Substitutions in a nanobody against a bacterial nucleotide hydrolase

The target is a bacterial putative 2'-deoxynucleoside 5'-phosphate N-hydrolase 1.

Target sequence: MKIYFCGSIAGGRKFVDSYKQIVDHLKQAGHEVLSEHIVKDDIFEWEKKFSPEEIYTRDVEMLDEAEAVIAEVSNPSLGVGYEICYAEKRGVPVLCLYQEGLFVSRMITGNTAENVRIETYRDIDELKKLVDQFLDYKEW

Starting nanobody, numbered sequentially rather than by an antibody scheme: QVQLVESGGGLVQAGGSLRLSCAASGFTSGLYYTAWYRQAPGKEREWVAAISGSGRFIKYADSVKGRFTISRDNAKNTVYLQMNSLKPEDTAVYYCYVLSGGDYWGQGTQVTVSA

Backbone model:
């Protein structure tokens, strides 16, 4: 399955370990992660090579090819919020994940779209289970 | 196995033309972003031109605008750089860069423009 993963870049990298665990888990399960670059340790230097228009265009084209979207939303990010809304309106399955106990915008946690699922996790094992349950759900 | 193969480099007189090709194979996803970079001896690699997978976005470095044209043939999974009105300062190794599930670089093709 072609999956677009969303995680914070400009908003901070506190949860990058969770991003890496999700991306690695998806790849081990045989999925193609279109946005794998998000977990680069040098992502800020790597992204400086691109104009804003280049980033927007390439990421939207990835989103247009994505069969599902998984977003880690523990750290606030305008870009992640945009990508979630874009995927929702395309009608593809969207999973939003955040660490239990954190405040996340009600524009995310209050989303009632049938193709959007909002879940909290406490640890990496629960995170992976939620990802698997989301991808195995056949009624999308 | 994914591969990028650049071709079309060579020696040409100033004012001449060359067409570079970047043929991509083994990719299962779209080529969401393709760019040409170049590196002259003793200089850092510089961006030259880029095209999106759909062709909706095309951009050029100021130094090549009006002389170079980037295009793609999705049936052949190939991106082209048509280089016209070549100048000695265009002399460099030209590299193809592709973003598709990861980032990939070609090995480069030499372009030499004689006075």
């Amino acid at each position: 399955m072609k999956i677009y993963f969303c995680g914070s870049i400009a908003g901070g990298r506190k949860f990058v370990d969770s991003y890496k665990q999700i991306v690695d888990h998806l790849k081990q399960a045989g999925h193609e992660v279109l946005s794998e670059h998000i977990v680069k340790d040098d992502i800020f230097e790597w992204e400086k090579k691109f104009s804003p228009e280049e980033i927007y265009t390439r990421d939207v084209e990835m989103l247009d090819e994505a069969e599902a979207v998984i977003a880690e939303v523990s750290n606030p990010s305008l870009g992640v919020g945009y990508e979630i809304c874009y995927a929702e309106k395309r009608g593809v399955p969207v999973l939003c994940l955040y660490q239990e106990g954190l405040f996340v915008s009600r524009m995310i946690t209050g989303n009632t779209a049938e193709n959007v699922r909002i879940e909290t996790y406490r640890d990496i094992d629960e995170l992976k289970k939620l990802v698997d349950q989301f991808l195995d759900y056949k009624e999308w | 196995q994914v591969q990028l193969v650049e071709s079309g480099g060579g020696l040409v007189q100033a004012g001449g033309s060359l067409r570079l090709s970047c043929a991509a194979s083994g990719f299962t996803s779209g080529l969401y972003y393709t760019a040409w970079y170049r590196q002259a001896p003793g200089k850092e690699r510089e961006w030259v031109a880029a095209i999106s997978g759909s062709g909706r976005f095309i951009k050029y470095a100021d130094s090549v605008k009006g002389r170079f044209t980037i295009s793609r043939d999705n049936a052949k999974n190939t991106v082209y750089l048509q280089m016209n009105s070549l100048k000695p300062e265009d002399t460099a190794v030209y590299y193809c860069y592709v973003l598709s599930g990861g980032d990939y670089w070609g090995q480069g093709t030499q372009v030499t423009v004689s006075a």

Every structure and outcome here comes from computation, with nothing measured in an assay.

The first design makes Y32H in the binder's CDR1 and F57I in CDR2, and the predicted consequence for complex formation is a loss. Both shrink aromatic side chains, but neither this variant nor the starting nanobody docks convincingly, so contacts cannot explain the result. The start remains the reference, the best design so far.

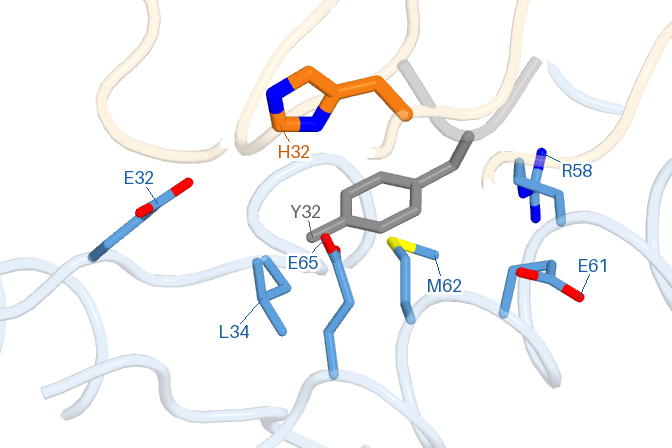
Y32H near target R58, E61, M62 and E65, with the old side chain gray, the new one orange and target residues blue. Only one of the repeated predictions is pictured each time, with dashes for its possible hydrogen bonds; only those that persist from model to model count as bonds in the text.

With F57G in CDR2 and D103L in CDR3, the predicted interaction suffers. One substitution removes a ring and the other a negative charge, with no reliable pose to interpret either.

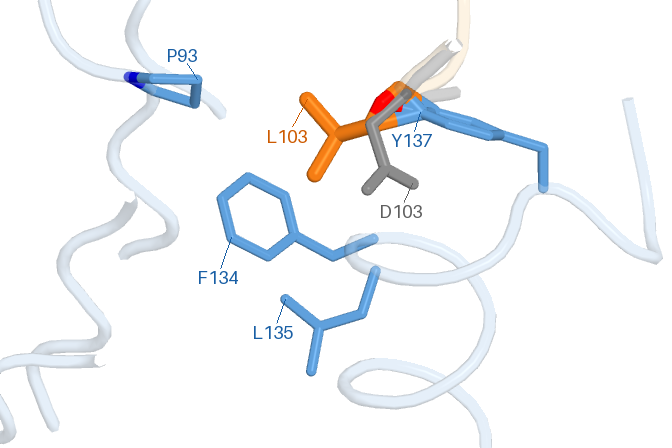
D103L near target P93, F134, L135 and Y137, with the old binder overlaid on the new pose.

The variant carrying Y33E in CDR1 and L99I and G101V in CDR3 is predicted to engage the target less strongly than the reference. It adds an acid and stiffer, branched side chains, but its placement is also uncertain.

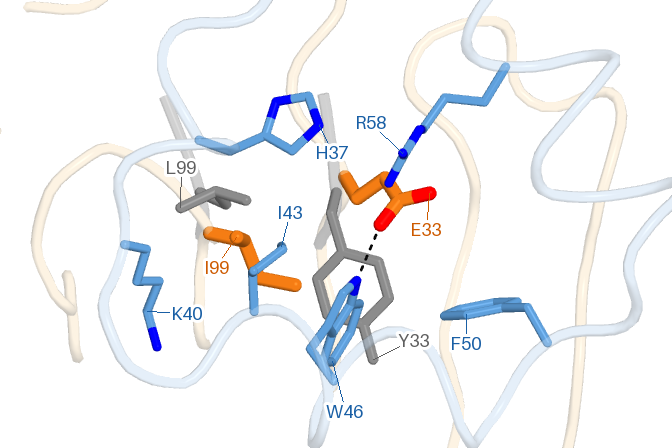
Y33E and L99I near target W46, F50 and R58, with the old binder overlaid on the new pose.

For K59E in CDR2, the computed effect on complex formation is a loss. Reversing the charge yields no dependable pose, and the reference stays unchanged.

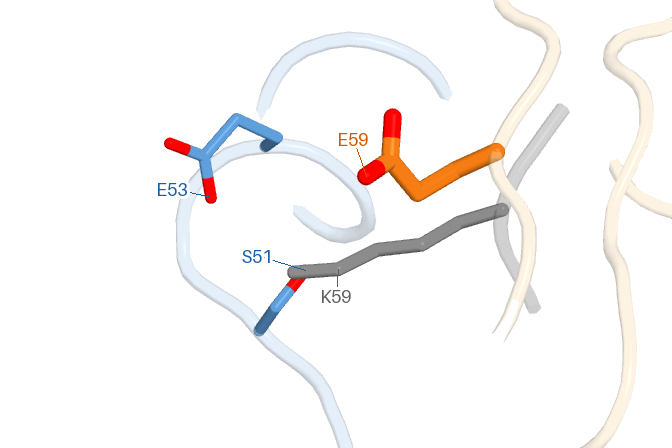
K59E near target S51 and E53.

With G53R and K59Y in CDR2 and G102N in CDR3, the predicted interaction benefits greatly. A well-defined pose emerges along an acidic target helix. Binder R53 forms a salt bridge with target E65 and a backbone hydrogen bond to E61, despite lying near the target's positive K2. Binder Y59 rests against target E53 and E54 and hydrogen bonds to T57, while binder N102 hydrogen bonds to target K40. The substitutions cannot be credited separately, and all enter the new reference.

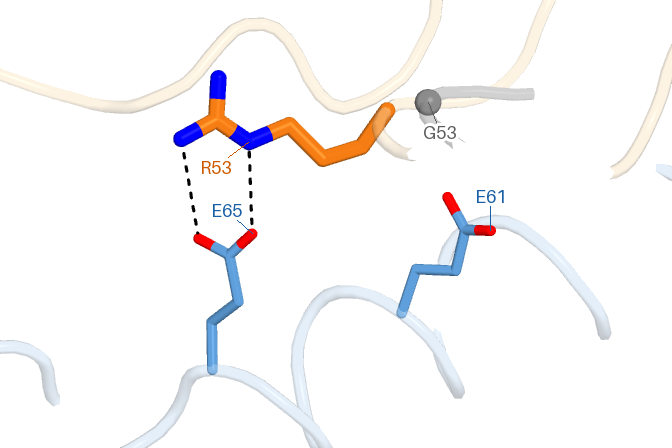
G53R near target E61 and E65.

The variant with S52D in CDR2 and G101R in CDR3 is expected to bind far less strongly than the reference, and its pose becomes uncertain. Binder S52 had hydrogen bonded to target E61, and binder G101 to target H37, backbone to backbone. Aspartate might repel E61, though this pair alone cannot identify the cause.

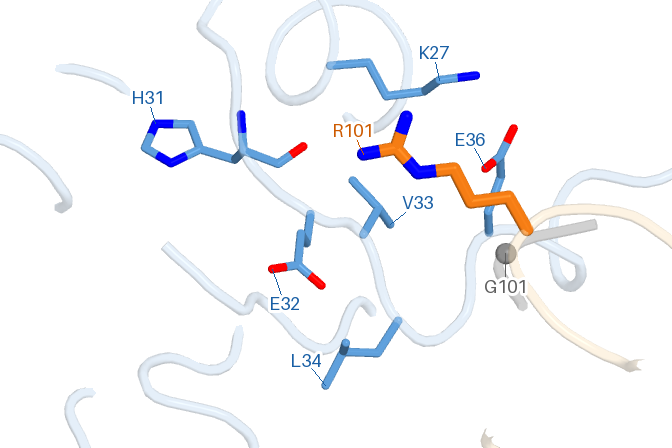
G101R near target E32, V33, L34 and E36, overlaid on the reference pose.

For Y59L in CDR2 and L99Y in CDR3, the prediction is a large loss, with no stable placement. Leucine cannot make binder Y59's hydrogen bond to target T57, and tyrosine may be too bulky where binder L99 lay against target W46 and R58.

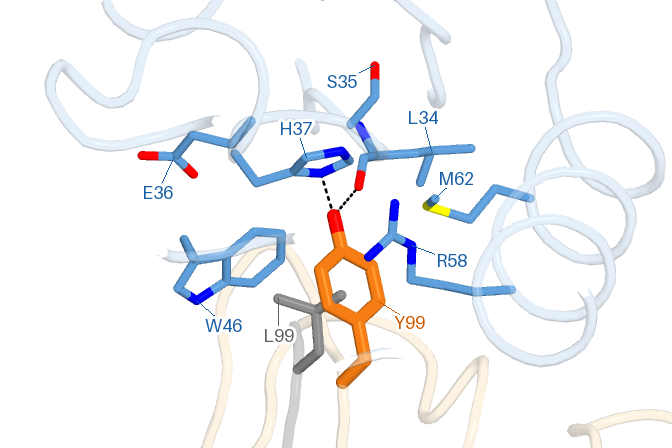
L99Y near target L34, H37, W46 and R58.

With G101R alone, the modelled interaction benefits. The backbone bond to target H37 gives way to a salt bridge and close contact with target E32, an acid well suited to arginine. The pose shifts too. Binder Y32 leaves target L34 and gains R58, binder Y33 trades target F50 for T57, and the binder's framework Y37 gains a hydrogen bond to target E54, while binder S29 loses its bond to target E32. This becomes the reference, and it points to S52D as the likely problem in the earlier pair.

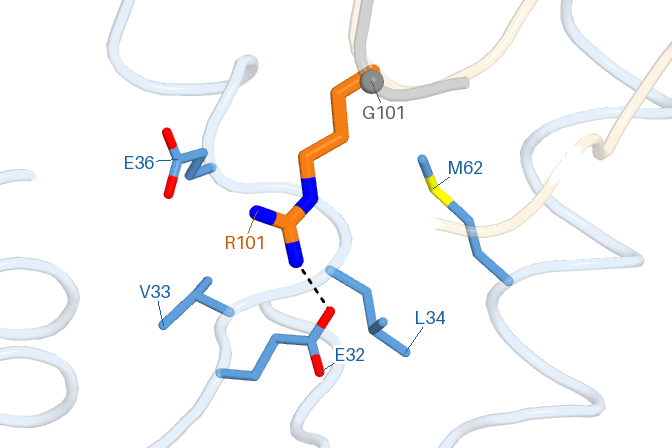
G101R near target E32, V33, L34 and E36, with the old binder overlaid on the new pose.

The S52N variant is predicted to engage the target far less strongly than the reference, losing its defined pose. Binder S52 sits against target E61 and hydrogen bonds to it. Asparagine is neutral and can also donate hydrogen bonds, so size or geometry probably matters here, beyond charge.

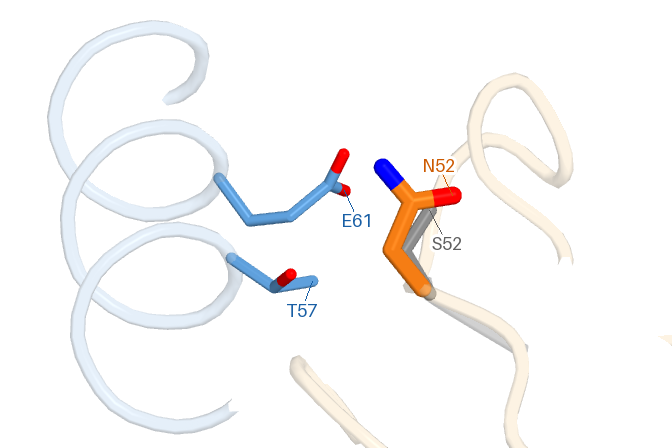
S52N near target T57 and E61, overlaid on the reference pose.

For S52V, R56V and F57Y, all in CDR2, the computed result is a large loss and no trustworthy pose. The valines remove binder S52's bond to target E61, along with binder R56's salt bridge to target D64 and hydrogen bond to Y86. Tyrosine adds a hydroxyl where binder F57 nestled against target Y56, T57 and V60. Any of these could contribute.

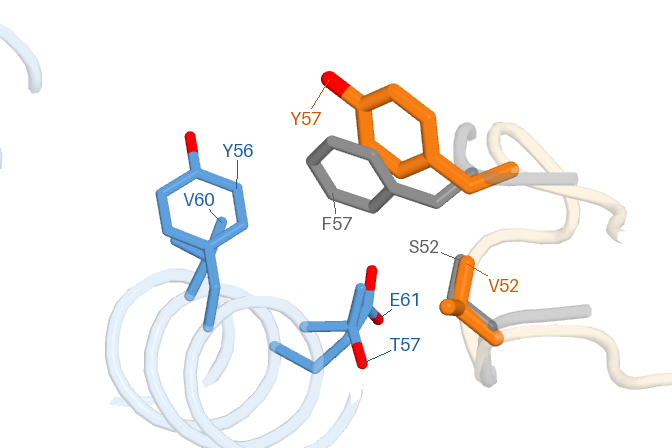
F57Y and S52V near target Y56, T57, V60 and E61.

With Y32W and Y33R in CDR1, the predicted interaction suffers badly and the docking becomes unreliable. Binder Y32 had lain across target R58, E61, M62 and E65, hydrogen bonding to E65, a fit that tryptophan may be unable to copy. Arginine replaces the binder ring touching target E54 and T57, and its complementary charge does not rescue the pair.

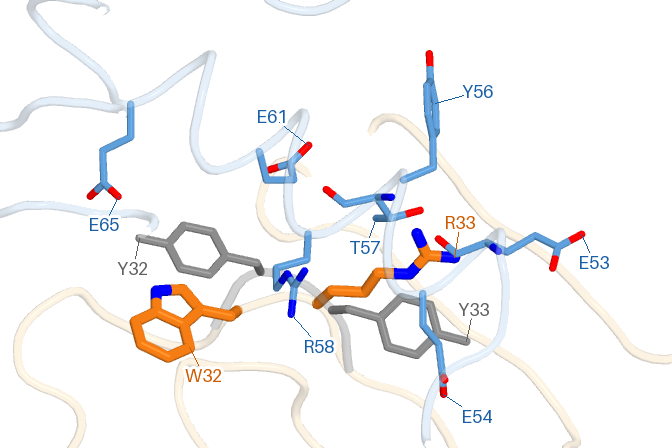
Y32W and Y33R near target E54, T57, R58, E61 and E65, overlaid on the reference pose.

The variant with R53G in CDR2 and L99F in CDR3 is expected to bind far less strongly than the reference, with no clear pose. Glycine gives up the salt bridge to target E65 and may loosen the loop. Phenylalanine may crowd binder L99's place against target F50, E54 and R58.

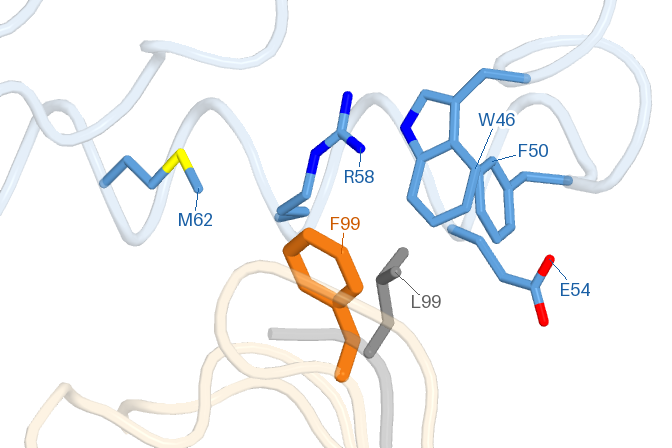
L99F near target W46, F50, E54 and R58, overlaid on the reference pose.

For Y32V in CDR1 and R56S in CDR2, the modelled consequence is a large loss, and the pose dissolves. Both side chains get shorter. Valine probably cannot cover the helix from target R58 to E65, nor can serine replace the salt bridge to target D64.

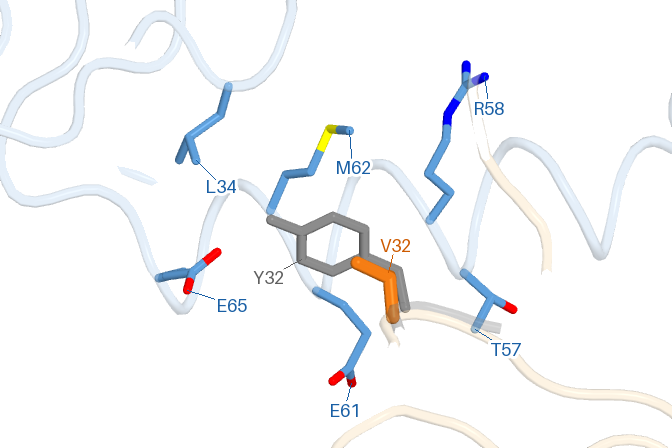
Y32V near target R58, E61, M62 and E65, overlaid on the reference pose.

With Y33F in CDR1 and N102D in CDR3, the computed interaction suffers heavily, leaving no credible pose. The contacts explain little, since phenylalanine keeps the ring that met target E54 and T57, and binder N102 only grazed target W46. The missing hydroxyl or the added negative charge near an acidic surface could be responsible.

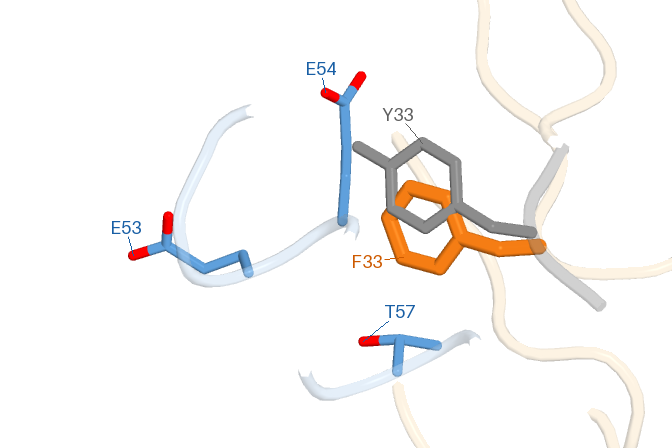
Y33F near target E53, E54 and T57, overlaid on the reference pose.

The variant with Y33W in CDR1 and Y59K in CDR2 is predicted to engage the target far less strongly than the reference, although it keeps a defined pose. Binder W33 extends its contact to target E53, and binder K59 swaps the hydrogen bond to target T57 for a salt bridge with E53. Elsewhere, binder L99 gains target W46, but binder Y37 loses its bond to target E54, binder R56 its bond to target Y86, and binder S52 its close fit against target E61. The new contacts apparently fail to repay these losses.

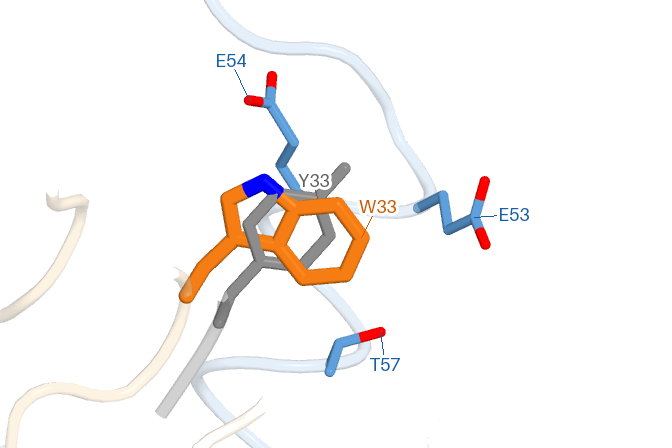
Y33W near target E53, E54 and T57.

For G30S in CDR1 and D103Y in CDR3, the predicted consequence is a large gain. Where glycine made no lasting contact, binder S30 hydrogen bonds to target E65. Binder Y103 gives up aspartate's salt bridge with target K49 and lies against W46, K49 and F50, an aromatic patch that plausibly suits a ring. Binder Y33 gains a hydrogen bond to target E53, binder R53 moves its salt bridge from target E65 to E61, and binder Y37 and L99 both lose their contacts with target E54. Both substitutions enter the reference, their separate shares unknown.

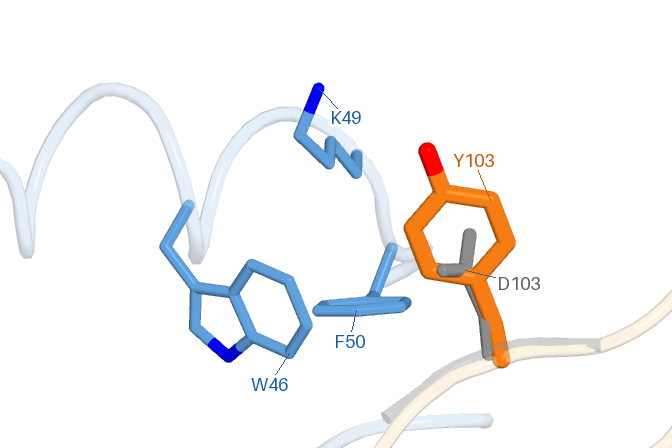
D103Y near target W46, K49 and F50.

With R53A in CDR2, the predicted interaction is essentially unaffected. Alanine loses the salt bridge and only brushes target E61, while binder R101 gains contact with target L34. The arginine at 53 thus seems dispensable in this setting, which hints that L99F or glycine's flexibility caused the earlier loss with R53G. The reference keeps R53.

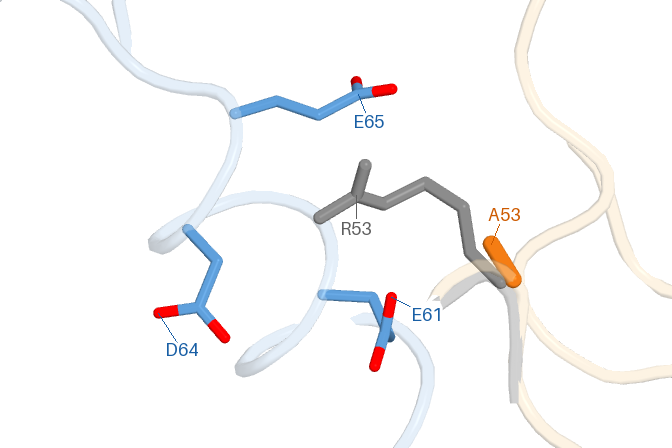
R53A near target E61, D64 and E65.

The Y97W variant, altered at the base of CDR3, is expected to bind far less strongly than the reference and has no dependable pose. Binder Y97 touches target E54 and hydrogen bonds to it. Tryptophan is larger and lacks the hydroxyl, so it probably cannot keep that fit.

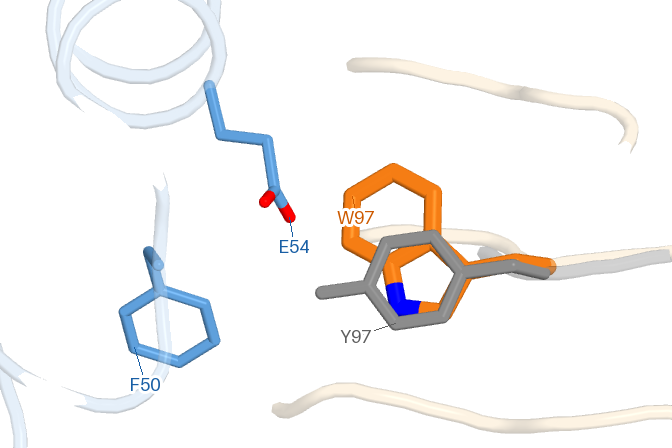
Y97W near target F50 and E54, overlaid on the reference pose.

The best design overall carries G30S, G53R, K59Y, G101R, G102N and D103Y. It has a well-defined modelled interface and is predicted to bind far better than the start.

Final sequence: QVQLVESGGGLVQAGGSLRLSCAASGFTSSLYYTAWYRQAPGKEREWVAAISRSGRFIYYADSVKGRFTISRDNAKNTVYLQMNSLKPEDTAVYYCYVLSRNYYWGQGTQVTVSA

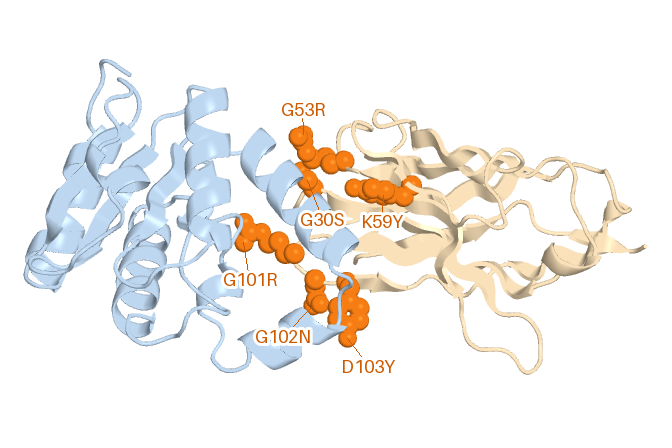
The whole final complex, with the target pale blue, the binder pale orange and side chains that differ from the start as orange spheres.

Against this target, the predictions favor hydroxyls and aromatic rings along the acidic helix from E53 to E65. On the binder, that means small serines at 30 for target E65 and at 52 and 54 for E61. It also means tyrosines at 32 for target E65 and M62, at 33 for E53, at 59 for T57 and at 97 for E54. Binder F57 covers target Y56 and V60, while binder L99 and Y103 occupy the patch around target F50. Arginines suit binder position 56, facing target D64, and 101, reaching target E32 and E36, whereas 53 tolerates alanine.

The predictions most directly disfavor asparagine at binder position 52 and tryptophan at 97. Evidence from combined substitutions also cautions against aspartate or valine at 52, rings at 99, shortening R56, and replacing the tyrosines at 32, 33 or 59. A salt bridge alone does not ensure a predicted gain here, and close fit appears to matter at least as much as charge.